The target is a putative response regulator receiver domain protein from Desulfatiglans. Its binding site consists of a loop, the helices around it and a small piece of strand.

Target sequence: MGEHPSVKVLIVEKSAEISQTLKSILEKRGFDISMEPGAEKGLQLLKEGGVALAFAGSTEEGIPTLELMRKIVMQSPMTSLILISELGNEELHEKAEGYGILGNIRPQAPTDGLDELIDTFDNIHKTLRTRK

Starting minibinder, 87 residues long: NEDKKKLKEFLKFIEELLEDLEELVEEEDDEELEEIYDEFRDAVNDIRYKVKKEEMSPEEGIIALARVLWKELIEVARVLKRLRRRR

Nothing here has been tested at the bench: all structures and binding effects are a model's predictions.

The binder uses its first and third helices. Its Phe10, Phe13, Ile62 and Trp70 gather around the target loop containing Pro77 and Met78, while its Leu17, Leu73, Ala77 and Leu80 follow the target helix from Asn123 to Leu128. Each round makes one or more swaps in the template, meaning the best binder so far, and is judged against it.

What happens with isoleucine in place of Val76, in the third helix? Predicted affinity is essentially unchanged, so the template keeps valine. Both side chains only graze target Thr127, and the extra carbon finds nothing new to touch.

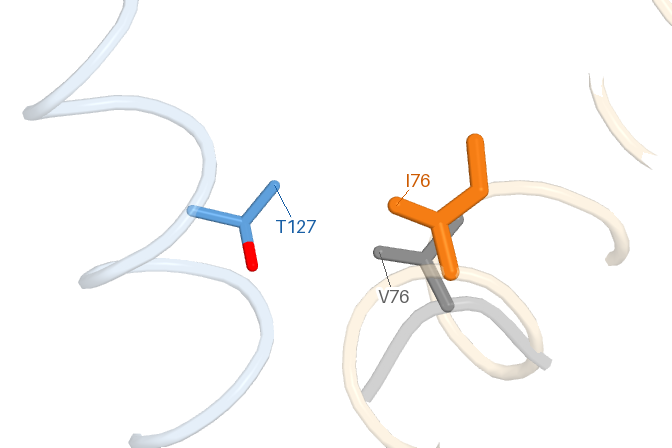
Isoleucine in place of Val76 near target Thr127, with the old side chain gray, the new one orange and the target's residues blue. Only one of the repeated predictions is pictured each time, with dashes for its possible hydrogen bonds; some don't hold up in repeat predictions, and the text doesn't count them.

How does leucine in place of Arg67 fare? It is predicted to weaken binding, and arginine stays. Either residue rests against target Gly98 from the third helix, so the contacts do not explain the difference.

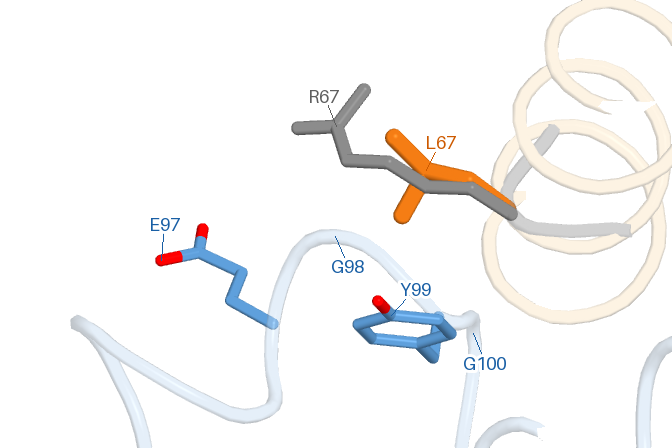
Leucine in place of Arg67, beside target Glu97, Gly98, Tyr99 and Gly100.

What follows from proline in place of Phe10, tyrosine in place of Leu24, glutamate in place of Ile62 and valine in place of Ile74? The design is far less likely to bind, by the model, and is dropped. In the template, these positions respectively meet target Pro77 and Met78, graze Arg131, cover Met74 and Pro77, and touch Leu102. The variant cannot be placed reliably on the target. A proline within a helix and a charge on a nonpolar patch are plausible causes, but neither is isolated.

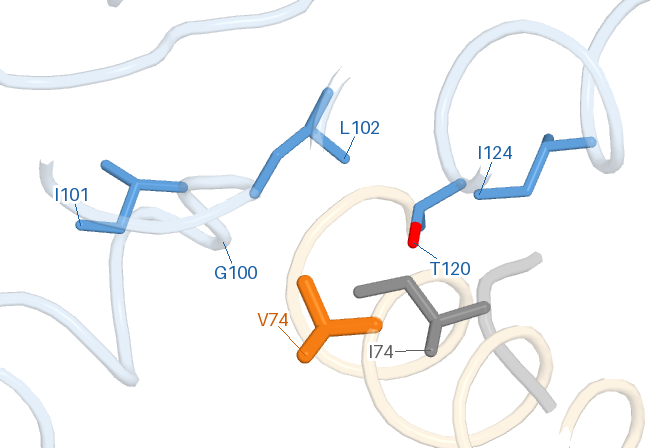
Valine in place of Ile74, with target Gly100, Ile101, Leu102, Thr120 and Ile124.

What does proline in place of Ile62 do? Predicted affinity decreases sharply, and the template stands. Isoleucine lies against target Met74 and Pro77, whereas the variant has no dependable modelled position. Proline lacks a backbone amide hydrogen, so it may distort the third helix as well as remove that packing.

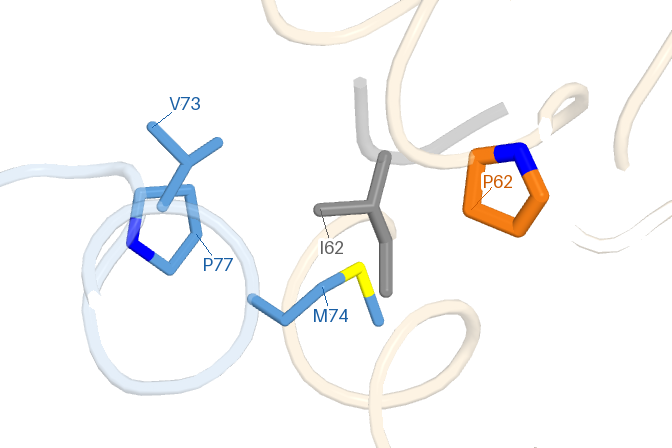
Proline in place of Ile62, laid onto the template's pose beside target Val73, Met74 and Pro77.

What about alanine in place of Glu16, glutamine in place of Glu27, leucine in place of Ile62 and histidine in place of Ile74? This is expected to be a much weaker binder, and no swap is kept. The two first-helix positions have little target contact before or after. Leu62 holds target Pro77 but loses Met74, and His74 trades target Leu102 for a faint touch of Thr120 and Ile124. Binder Ala77 also leaves target Asn123. Looser packing along the third helix may be responsible.

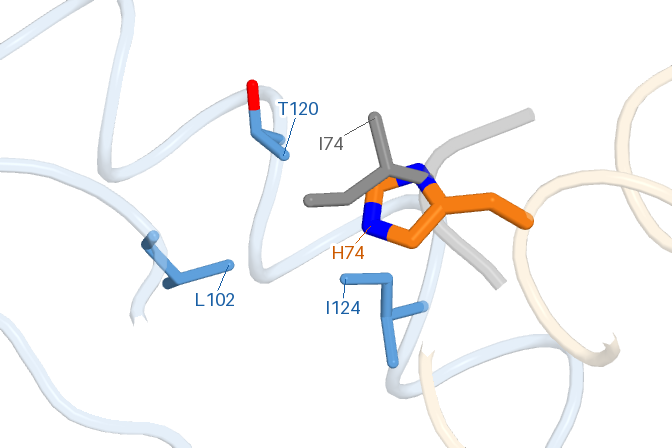
Histidine in place of Ile74, near target Leu102, Thr120 and Ile124.

How does the design respond to tyrosine in place of Phe10? The swap is predicted to be damaging and is set aside. This first-helix ring still covers target Pro77 and Met78, and it adds a hydrogen bond to the Pro77 backbone. Perhaps that bond does not repay the cost of taking a hydroxyl out of water.

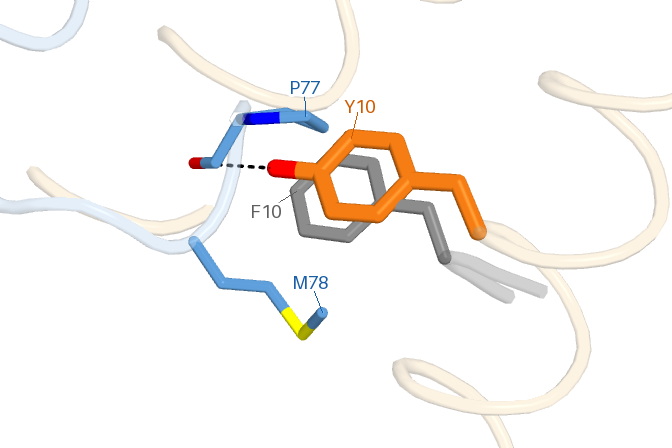
Tyrosine in place of Phe10, beside target Pro77 and Met78.

What comes of histidine in place of Ile74 on its own? Predicted affinity decreases, so isoleucine remains. Contact with target Leu102 disappears, and histidine finds no lasting partner. Its rigid polar ring may fit poorly here, though the loss is smaller than in the combined round.

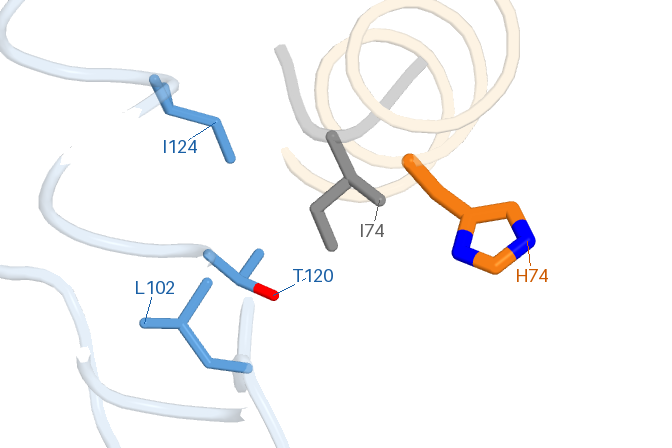
Histidine in place of Ile74, with target Leu102, Thr120 and Ile124.

What if a round combines tryptophan in place of Phe10, methionine in place of Phe13, alanine in place of Leu69 and histidine in place of Leu80? The model makes this design less likely to bind, and the template is unchanged. Trp10 and Met13 preserve the contacts with the target loop. In the third helix, Ala69 gives up a light touch on target Pro77, and His80 hydrogen-bonds to target Thr127 where leucine packs. A poorer nonpolar fit is possible, but no single swap can be blamed.

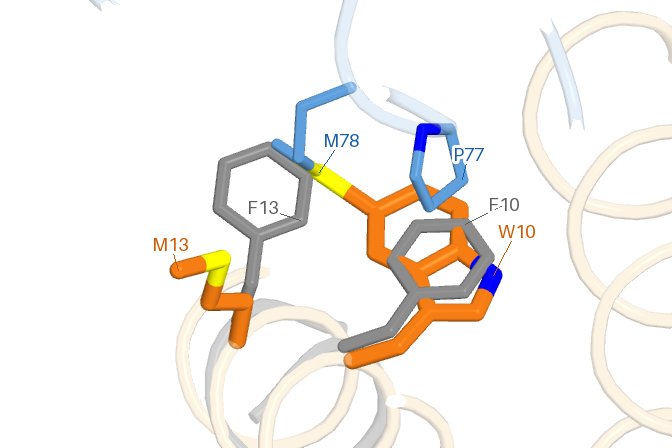
Tryptophan in place of Phe10 and methionine in place of Phe13, at target Pro77 and Met78.

What results from isoleucine in place of Glu59, tryptophan in place of Ala66, tyrosine in place of Trp70 and glutamine in place of Arg84? These third-helix swaps are predicted to weaken binding greatly, and all are discarded. Ile59 still meets target Met74 but forfeits the salt bridge to Arg70. Trp66, where alanine only skims the surface, takes over the hydrogen bond to target Pro77 and meets Met78 and Gly100. Tyr70 instead bonds to target Ser80 and touches Ile101, Leu102 and Ile124, while Gln84 removes a like charge near target Lys126.

The binder shifts, making some new contacts but parting its Phe10, Phe13 and Leu17 from target Pro77, Met78 and Leu128, respectively. Added bulk near the loop may be displacing it.

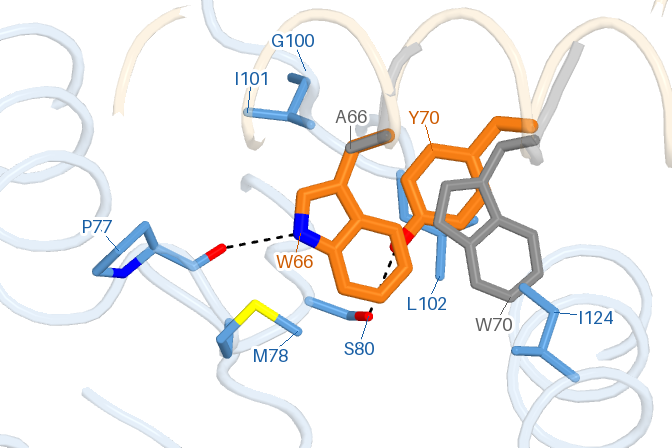
Tyrosine in place of Trp70 and tryptophan in place of Ala66, with the old binder laid onto the new pose near target Pro77, Met78, Ser80 and Leu102.

Where does asparagine in place of Ile74 lead? It is predicted to be tolerated, with no gain to displace the template. Asparagine loses target Leu102 and only brushes Thr120 and Ile124. That Leu102 contact therefore seems dispensable, and histidine's penalty may reflect shape more than polarity.

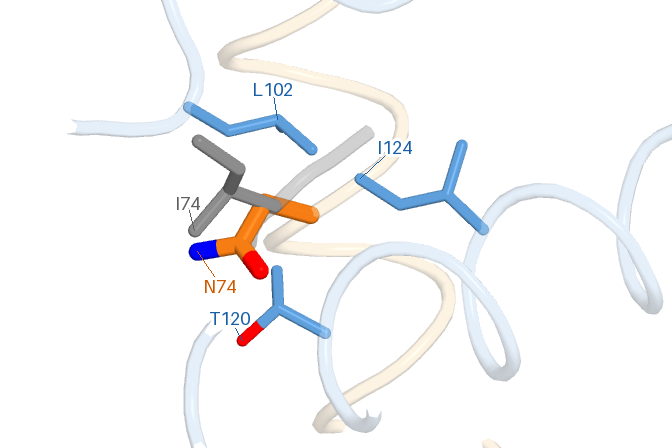
Asparagine in place of Ile74, near target Leu102, Thr120 and Ile124.

How do leucine in place of Lys6, tyrosine in place of Leu17, glutamate in place of Leu24 and histidine in place of Arg84 perform together? The result is expected to be a weaker binder and is not kept. Leu6 exchanges a hydrogen bond to the target Met74 backbone for packing against Pro77. Tyr17 adds target Thr127 to its Leu128 contact, and binder Phe13 also reaches Leu128. Glu24 and His84 have no stable partners. The lost bond may outweigh the added packing, though this round cannot separate the causes.

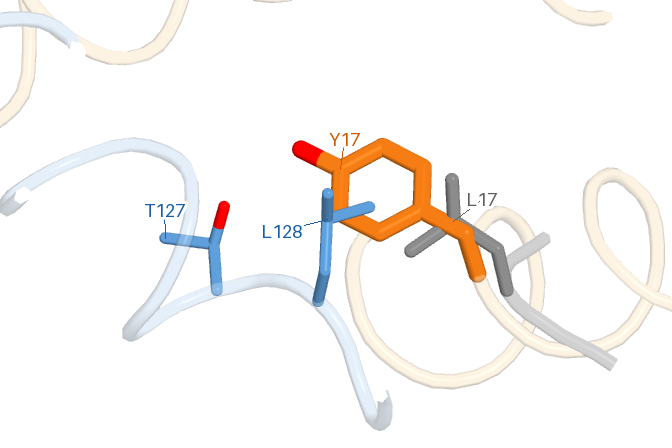
Tyrosine in place of Leu17, beside target Thr127 and Leu128.

And tyrosine in place of Leu24 alone? Predicted affinity holds steady, and leucine stays. Where leucine skims target Arg131, tyrosine lies against it and hydrogen-bonds to the Thr127 backbone. Extra contacts from this part of the first helix apparently add little.

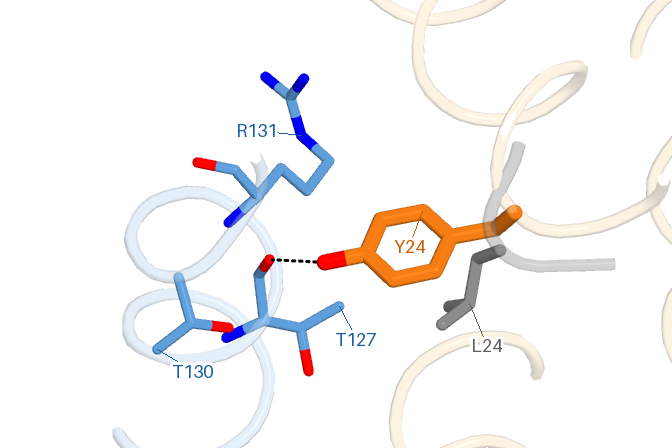
Tyrosine in place of Leu24, with target Thr127, Thr130 and Arg131.

What is the effect of glycine in place of Arg67? It is predicted to strengthen binding, and this design becomes the template. Arginine presses on target Gly98, whereas glycine lightly meets Gly98, Tyr99 and Gly100. Glycine usually costs helix stability, but this result and leucine's suggest that the target's backbone leaves little room for a side chain here.

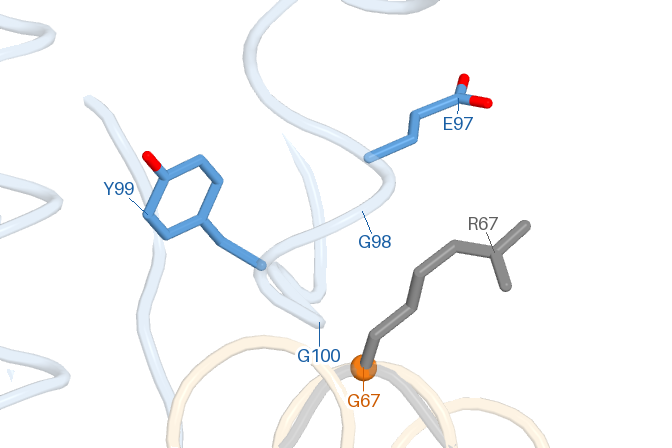
Glycine in place of Arg67, facing target Glu97, Gly98, Tyr99 and Gly100.

What does glycine in place of Glu23 bring? The design is about as likely to bind, by the model, so glutamate is retained. In the new template, this first-helix residue forms a salt bridge with target Arg131, which glycine hardly reaches. The bridge may be worth little, as is common for those exposed to water.

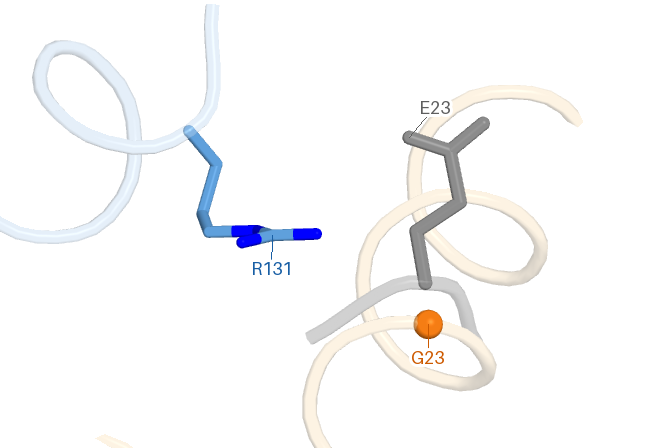
Glycine in place of Glu23, near target Arg131.

What happens with tyrosine in place of Phe10, arginine in place of Glu27, valine in place of Glu59 and phenylalanine in place of Leu73? Predicted affinity decreases steeply, and the Gly67 template stands. Positions 27 and 59 lose salt bridges to target Arg131 and Arg70, respectively. Tyr10 again bonds to target Pro77, and Phe73 keeps leucine's contacts with target Ile124 and Leu128. Elsewhere, binder Trp70 loses its hold on target Pro77 and Met78, and binder Leu24 leaves target Arg131. These losses may compound the penalty seen with Tyr10 alone.

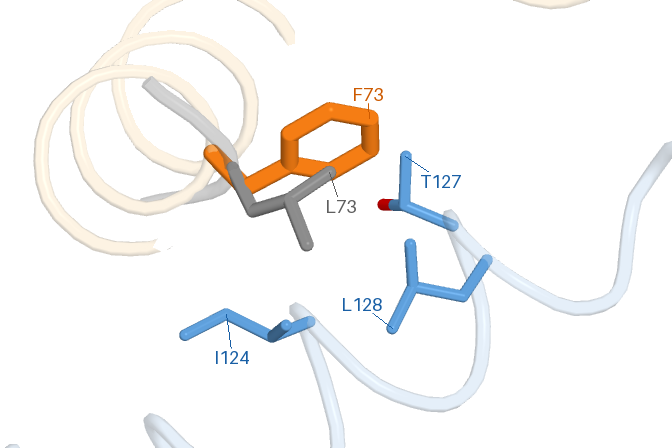
Phenylalanine in place of Leu73, among target Ile124, Thr127 and Leu128.

What about arginine in place of Lys6, tyrosine in place of Phe13, tyrosine in place of Leu69 and histidine in place of Trp70? The combination is predicted to be advantageous and becomes the template. Arg6 hydrogen-bonds to the backbone of target Met74, which lysine only grazes in the preceding template. Tyr13 retains target Met78, and Tyr69 joins it there, where leucine merely brushes Pro77. His70 gives up tryptophan's contacts with target Ser80 and Ile124 but bonds to the backbone of Thr79 as well as Pro77. Target Arg131 switches from binder Leu24 and Glu27 to Leu17 and Asp20. A closer grip on the loop may explain the gain, but the credit belongs to the set.

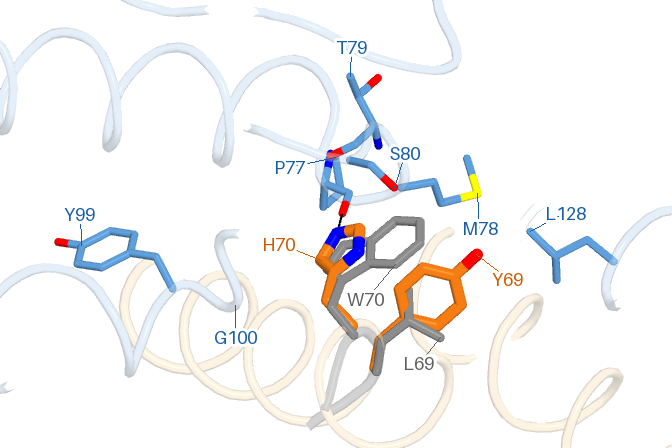
Histidine in place of Trp70 and tyrosine in place of Leu69, around target Pro77, Met78, Thr79, Ser80 and Gly100.

The best design overall carries Arg6, Tyr13, Gly67, Tyr69 and His70, and is expected to be a far stronger binder than the starting one, with a confidently modelled interface.

Final sequence: NEDKKRLKEFLKYIEELLEDLEELVEEEDDEELEEIYDEFRDAVNDIRYKVKKEEMSPEEGIIALAGVYHKELIEVARVLKRLRRRR

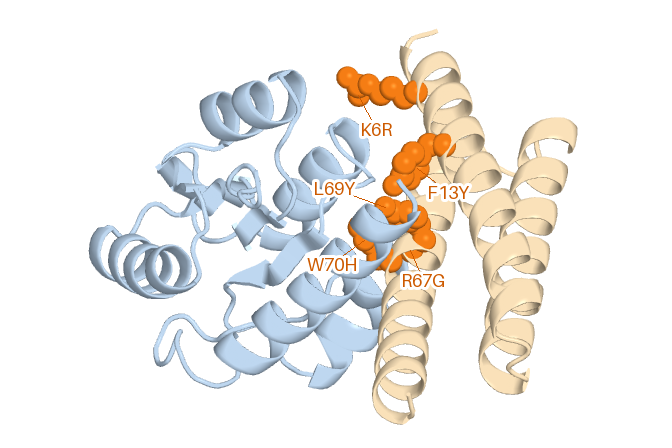
The whole final complex, with the target pale blue, the binder pale orange and the side chains that differ from the start as orange spheres.

The predictions favor a binder that surrounds target Pro77 and Met78 with aromatic rings, here Phe10, Tyr13 and Tyr69, and offers hydrogen bonds to the nearby backbone, here from Arg6 and His70. They favor glycine at binder position 67, opposite target Gly98. The best design also keeps nonpolar Ile62 and Ile63 on target Met74, nonpolar Leu73 and Ala77 on target Ile124, and acidic Glu59 and Asp20 against target Arg70 and Arg131, respectively. Binder positions 23, 24 and 76 appear forgiving.

The predictions disfavor proline at binder position 62, leucine at 67, tyrosine at 10 and histidine at 74. Bulk at 66 and loss of Glu59 also look risky, although both appear only alongside other swaps.